A proline in a loop, with a tyrosine and an isoleucine just before it, marked the site studied on this HigB family toxin, part of a type II toxin-antitoxin system from a Parachlamydiaceae bacterium. The binder was a nanobody, and both chains are numbered sequentially. All structures, and all gains, losses and neutral effects, were computed estimates rather than measurements.

Target sequence: MRIITKRSITECWNRYPDSKPSLAIWEERMYMADCRNHEELKKIFSTADYIPNPYFKHLTLFNIKGNDYRLGVDIFFNTGHIFLKWFGKHSEYDNINFTKLSNEGFRLC

Starting nanobody: QVQLQESGGGLVQAGGSLRLSCAASGSTSGIIYTGWYRQAPGKEREFVAGIESNGKTLYADSVKGRFTISRDNDTVYLQMNSLKPEDTAVYYCAAVKRHRSRGGRISGYWGQGTQVTVSS

Folding the sequences together gives this model.
Amino acid sequence: MRIITKRSITECWNRYPDSKPSLAIWEERMYMADCRNHEELKKIFSTADYIPNPYFKHLTLFNIKGNDYRLGVDIFFNTGHIFLKWFGKHSEYDNINFTKLSNEGFRLC
Amino acid sequence: QVQLQESGGGLVQAGGSLRLSCAASGSTSGIIYTGWYRQAPGKEREFVAGIESNGKTLYADSVKGRFTISRDNDTVYLQMNSLKPEDTAVYYCAAVKRHRSRGGRISGYWGQGTQVTVSS
């Protein structure tokens, strides 16, 4: 599967340099993945959380470097494309206002 | 730790009505969003309607004016009026929970689905 905005993952680990090894591993595993749905994805990423929302196709949250960071993506299984939406510390994730589940309220850092 | 059980699906003639119910059970404290989604054969799952914990409602354009989402305690309803053959799908209930004890972690929960069939 393919990340469409590769510049965005570089921005993520530039903001949090200690996340770079774990993000690089996540990116490599995601690149090698060939998933048609969330059930297949969860076999590769057992902690992946499929989050219902009105705005994204398949909003999915990943743990990066244990519980230190959360990575939010939108997945288009029909094309194999992945859009990075949010990356930050677990505590920063707690401050997201999920009553505004939109592109405006859920942005990559 | 949240279980969602859908009911109220079935076969109906075009122009008819159905009322879907989603009963939430288990650790339901901290649910911030409940929604209805549908999946027709050979299509991806799509958003239908949602209700936030503050009572704000959201609808897909394709169902506005025909469908109404509401909540009564731990049960969320989808009233479906003026049904069309294009509304034929498996309808899924889904919820989002914020876990205060896990640093505000968000988790998604999905029901098993209920079939809605609209004949012409």

That proline, the target's Pro52, lay against the binder's Tyr33, Tyr37, Ala94, Val96 and Trp110. The binder's CDR3 loop also reached the target's His90, Tyr93 and Asp94.

The first mutant, G108Y in CDR3, had worse predicted affinity than the starting design. The glycine had grazed the target's Tyr50, Ile51 and Pro52, and the tyrosine gave no reliable pose, perhaps for lack of room.

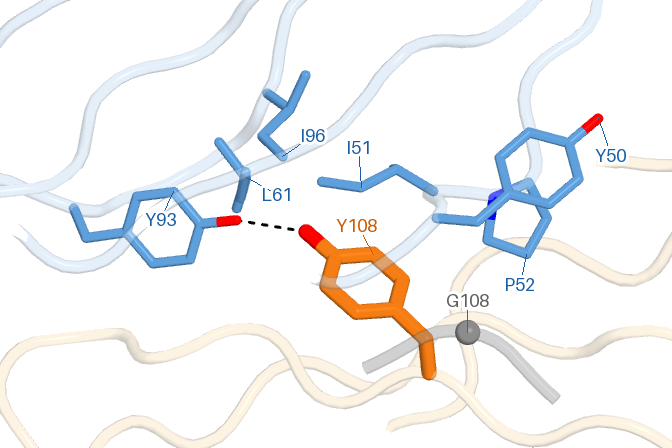
G108Y near the target's Tyr50, Ile51 and Pro52, with the old side chain gray, the new one orange and target residues blue. The close-ups each come from a single predicted structure, whose polar contacts are dashed; some don't hold up in repeat predictions, and the text doesn't count them.

As a result of R98Q in CDR3, predicted affinity was gained, and this mutant became the best design so far. The arginine's hydrogen bond to the backbone of the target's Asp94 gave way to a faint contact with the target's Ile96. The binder's Glu44 gained a hydrogen bond to His58, while its Ile106 left Tyr93. These exchanges did not clearly explain the gain.

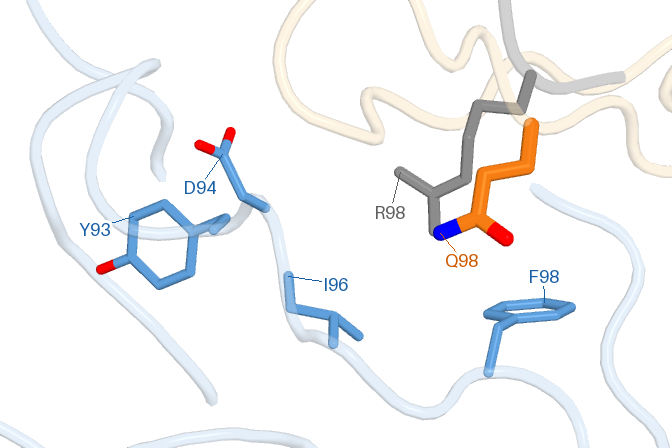
R98Q with the target's Tyr93, Asp94 and Ile96.

When R102T was applied to CDR3, predicted binding stayed flat, and the mutation was dropped. Both residues hydrogen-bonded to the target's His90 through their backbone, an interaction that needs no particular side chain.

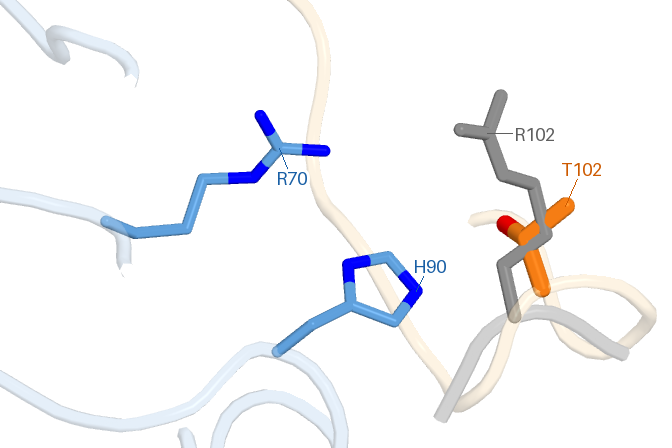
R102T with the target's Arg70 and His90.

With R105Q, also in CDR3, the binder was predicted to rank alongside the best design so far, which was retained. Glutamine removed a positive charge near the target's Arg70 and still packed against it, but lost contact with His90. The two effects may have cancelled.

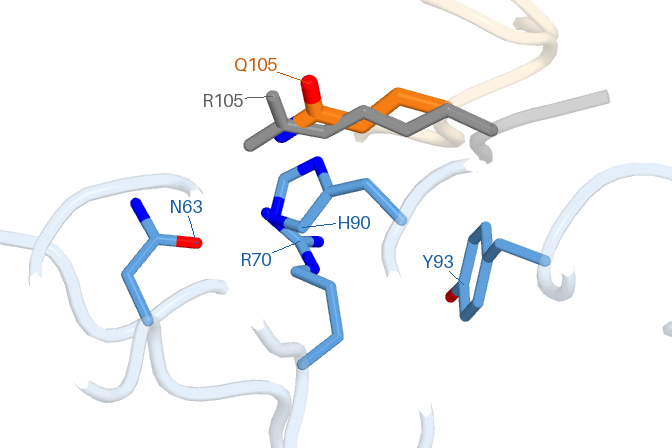
R105Q with the target's Arg70 and His90.

For L58W in CDR2, predicted affinity worsened. Leucine had rested on the target's Tyr55, and tryptophan reached Pro54 as well. Other contacts shifted: the binder's Tyr33 and Ile106 gained partners, but its Ile32 left Phe98 and its Glu44 lost the bond to His58. The larger ring may have disturbed the wider fit.

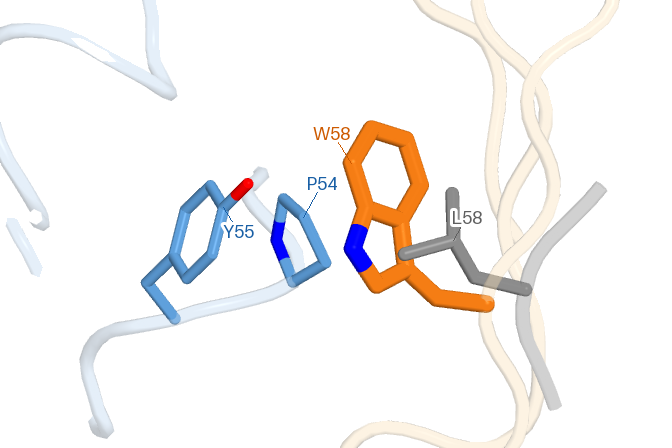
L58W with the target's Pro54 and Tyr55.

E52Y in CDR2 brought neither gain nor loss in predicted affinity and was not kept. Tyrosine preserved the glutamate's contact with the target's Thr99 and added Phe98, but the extra aromatic packing apparently counted for little.

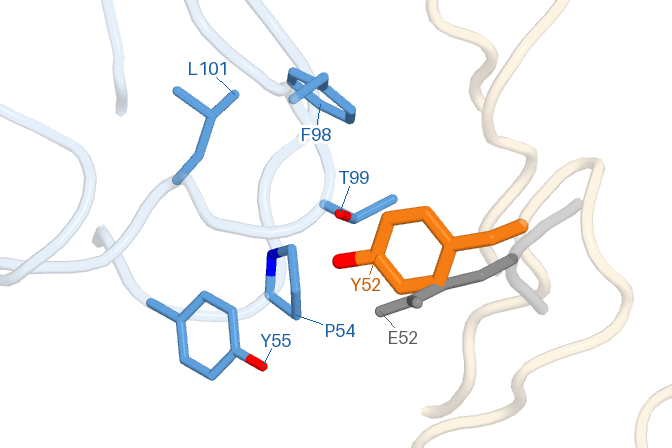
E52Y with the target's Phe98 and Thr99.

When E52Q/R102Y/I106D was applied, predicted binding fell sharply. No dependable pose remained to compare with the old contacts at the target's Thr99 and His90. The binder's Ile106 had sat among the target's Ile51, Leu61 and Phe98, where burying a carboxylate would be costly. That was a plausible cause, although none of the three mutations was tested alone.

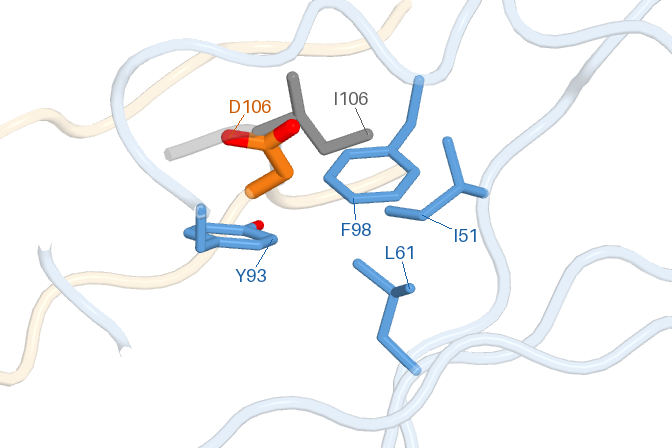
I106D with the target's Ile51, Leu61 and Phe98.

With A94G at the base of CDR3, the binder likely ranked above the best design so far in predicted binding, and it took that place. Removing the methyl group reduced packing on the target's Pro52 to a light touch, and the binder's Ile32 left Phe98. Since no contact was gained, the benefit may have come from giving the proline more room.

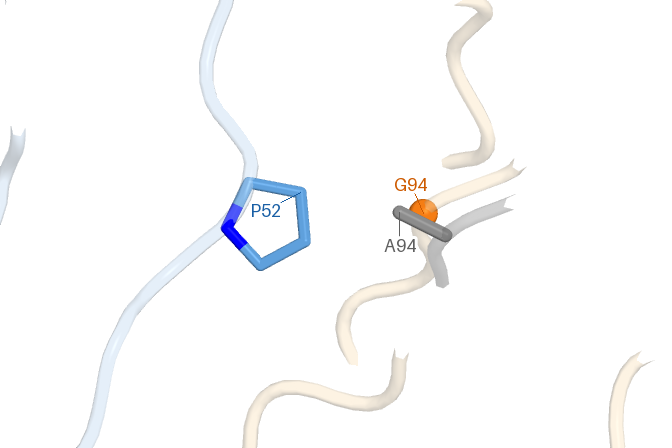
A94G beside the target's Pro52.

For G94K/A95Y/G103K, all in CDR3, predicted affinity worsened greatly, and no pose could be trusted. The binder's Gly94 and Ala95 had skimmed the target's Pro52, and its Gly103 had skimmed His90 and Tyr93. Crowding at the proline seemed possible, but the three effects could not be separated.

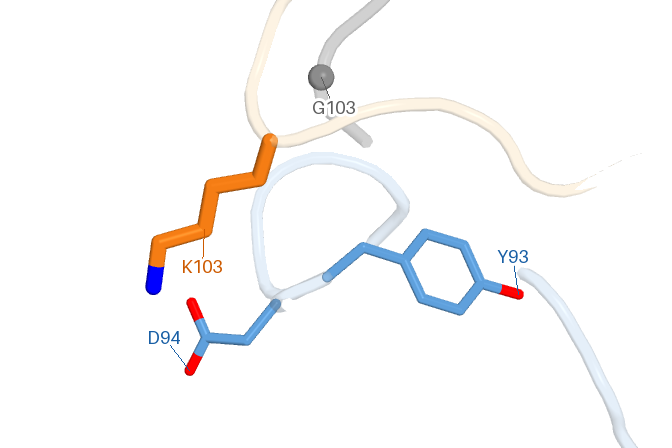
G103K, laid onto the earlier design's pose, with the target's Tyr93 and Asp94.

As a result of G103S, predicted affinity was essentially unchanged, so glycine stayed. Serine packed on the target's Ser91 in place of the faint contacts with His90 and Tyr93, probably too small a change to matter.

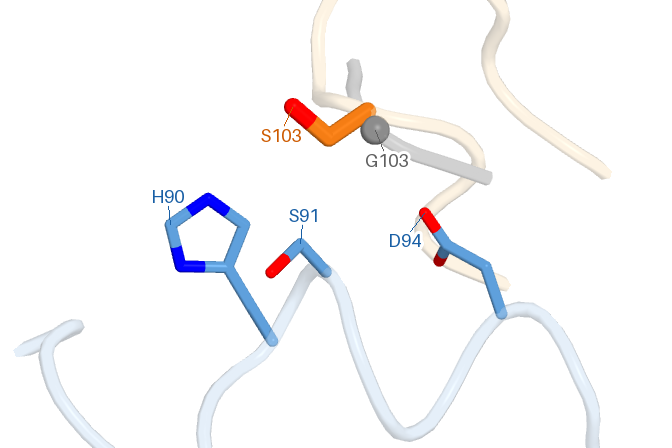
G103S with the target's His90, Ser91 and Asp94.

When R100S/G103Y/R105D was applied to CDR3, predicted binding went up, and all three mutations were carried forward. Position 100 had no stable partner before or after. Unlike the glycine, Tyr103 packed on the target's Trp86, Phe87, Gly88 and Asp94 and hydrogen-bonded to the backbone of Phe87, while its own backbone bonded to His90 and the backbone of Glu92. Asp105 removed the like charge near the target's Arg70 and packed on His90. The binder's Glu44 and Ser101 also gained contacts, with Lys57 and Tyr93 respectively. This mutant alone could not apportion the credit.

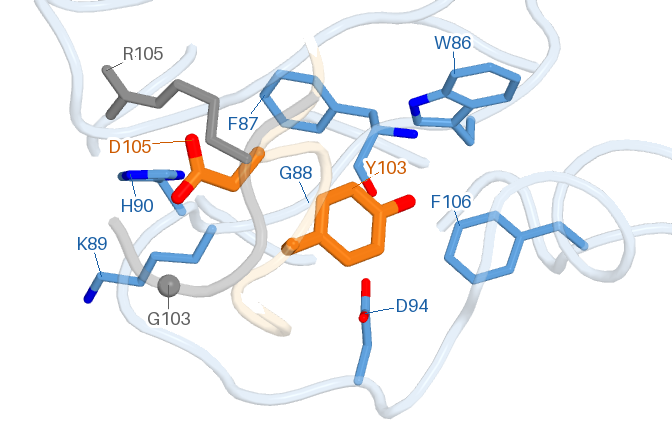
G103Y/R105D, with the old binder laid onto the new pose, near the target's Trp86, Phe87, Gly88 and His90.

With V96F in CDR3, the binder was predicted to rank far below the best design so far. Valine had packed on the target's Ile51 and Pro52, whereas phenylalanine yielded no credible pose. Hydrophobic character was evidently not enough, and the ring was probably too large.

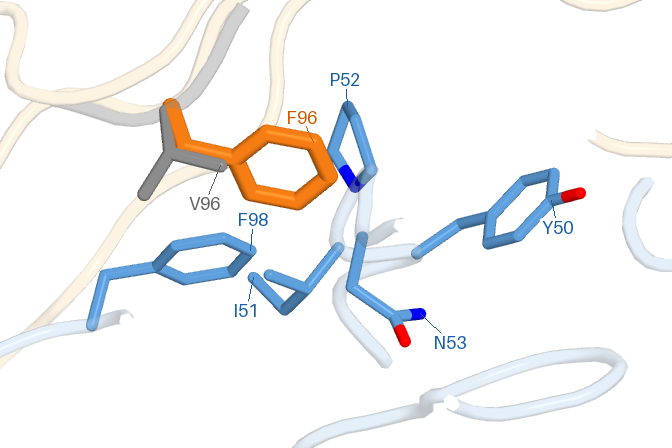
V96F, laid onto the earlier design's pose, with the target's Ile51 and Pro52.

For S107G in CDR3, predicted affinity worsened. Both residues only brushed the target's Asp49 and Ile51, but the binder's Tyr103 lost its packing and hydrogen bond at Phe87 and met the target's Arg107 and Cys109 instead. The binder's Glu44 traded its His58 bond for a salt bridge with Lys57. Serine may have helped to hold the loop in shape.

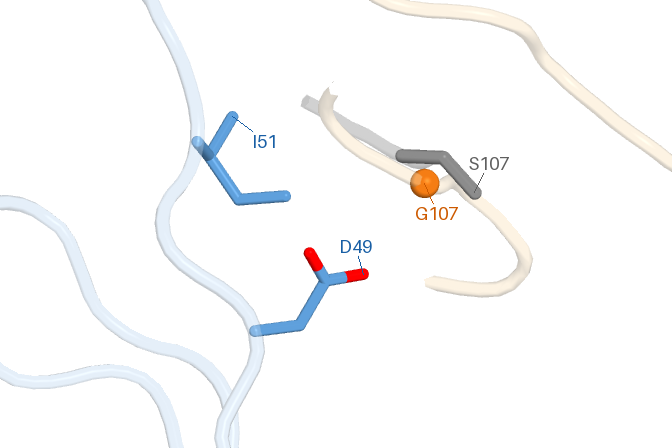
S107G with the target's Asp49 and Ile51.

As a result of G94H, much predicted affinity was lost. The glycine's light contact with the target's Pro52 gave way to an unresolved pose. Together with the alanine and the lysine-containing mutant, this suggested that there was little space for a side chain here.

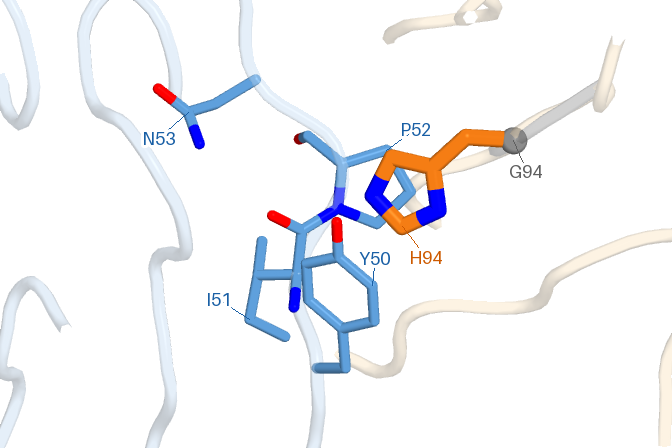
G94H, laid onto the earlier design's pose, with the target's Tyr50, Ile51 and Pro52.

When R102F was applied, predicted binding went down. Phenylalanine kept the arginine's packing on the target's His90 and added Ser91. Elsewhere, the binder's Gln98 gained a bond to Asn95 and its Glu44 a salt bridge to Lys57, but Glu44 lost its His58 bond and Asn78 packing, and Ser101 left Tyr93. Since threonine had been tolerated in an earlier design, the ring seemed a likelier cause than the loss of charge.

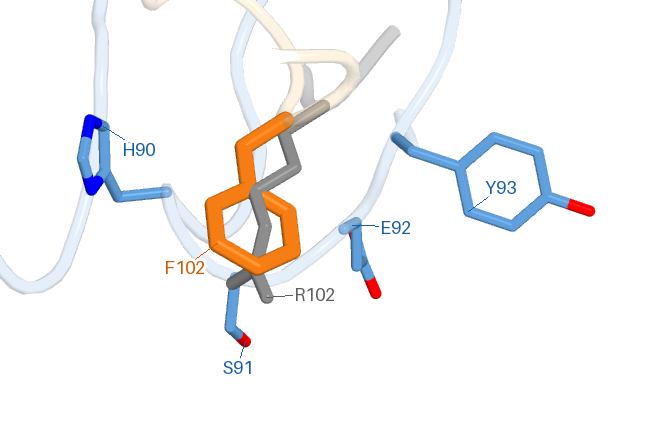
R102F with the target's His90 and Ser91.

With the reversion Y103G, the binder likely ranked below the best design so far in predicted binding. The tyrosine's packing and hydrogen bonds vanished, leaving faint contacts with the target's Tyr93 and Asp94, and the binder's Ser101 left Tyr93. Its Asp105 gained a salt bridge to Arg70 and a bond to His90, which did not compensate. This isolated a contribution from Tyr103, though those of Ser100 and Asp105 remained unknown.

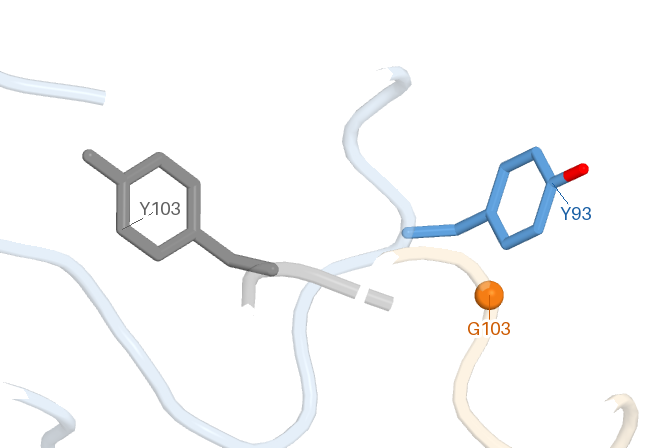
Y103G, with the old binder laid onto the new pose, near the target's Tyr93.

For G108N, predicted affinity worsened greatly. The glycine's backbone had hydrogen-bonded to the target's Asp49, whereas asparagine packed on Asp49 and Ile51 in a different binding pose. As with tyrosine, a side chain here appeared incompatible with the original fit.

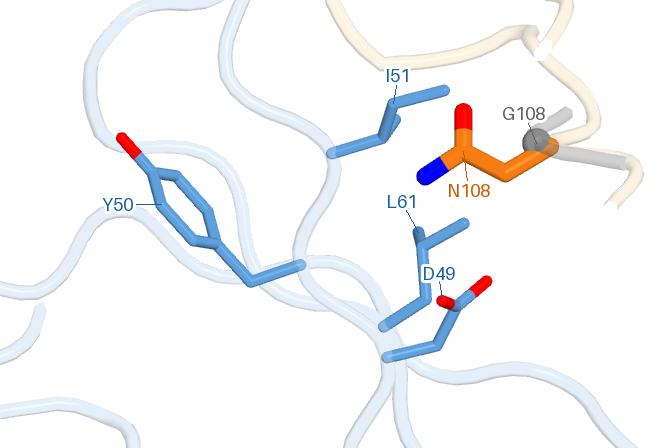
G108N, with the old binder laid onto the new pose, near the target's Asp49, Tyr50 and Ile51.

The best design overall was A94G/R98Q/R100S/G103Y/R105D. It was predicted to bind far better than the starting nanobody, with a confidently modelled interface.

Final sequence: QVQLQESGGGLVQAGGSLRLSCAASGSTSGIIYTGWYRQAPGKEREFVAGIESNGKTLYADSVKGRFTISRDNDTVYLQMNSLKPEDTAVYYCGAVKQHSSRYGDISGYWGQGTQVTVSS

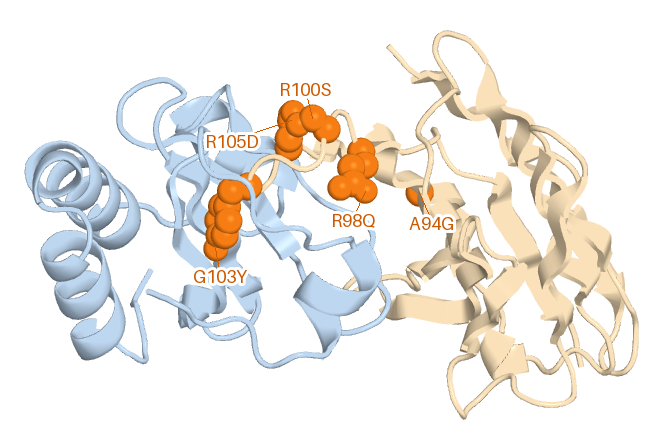
The final complex, with the target pale blue, the binder pale orange and side chains that differ from the start as orange spheres.

In sum, the predictions favored a close fit around the target's loop from Tyr50 to Pro54, supplied by the binder's aromatic Tyr33, Tyr37, Phe47 and Trp110 and its compact Val96, with glycine at 94 and 108. They favored a second anchor, tyrosine at binder position 103, which offered both a ring and a hydroxyl to the strand from Trp86 to Gly88. The binder's Glu44 supplied hydrogen bonds to His58 and Asn78. Glutamine was preferred to arginine at binder position 98, serine to glycine at 107, and leucine to tryptophan at 58, while the case for a hydrophobic residue at 106 was less direct. The predictions argued against added bulk at 94, 96 and 108 and against phenylalanine at 102, and extra contacts alone did not ensure a better modelled binder.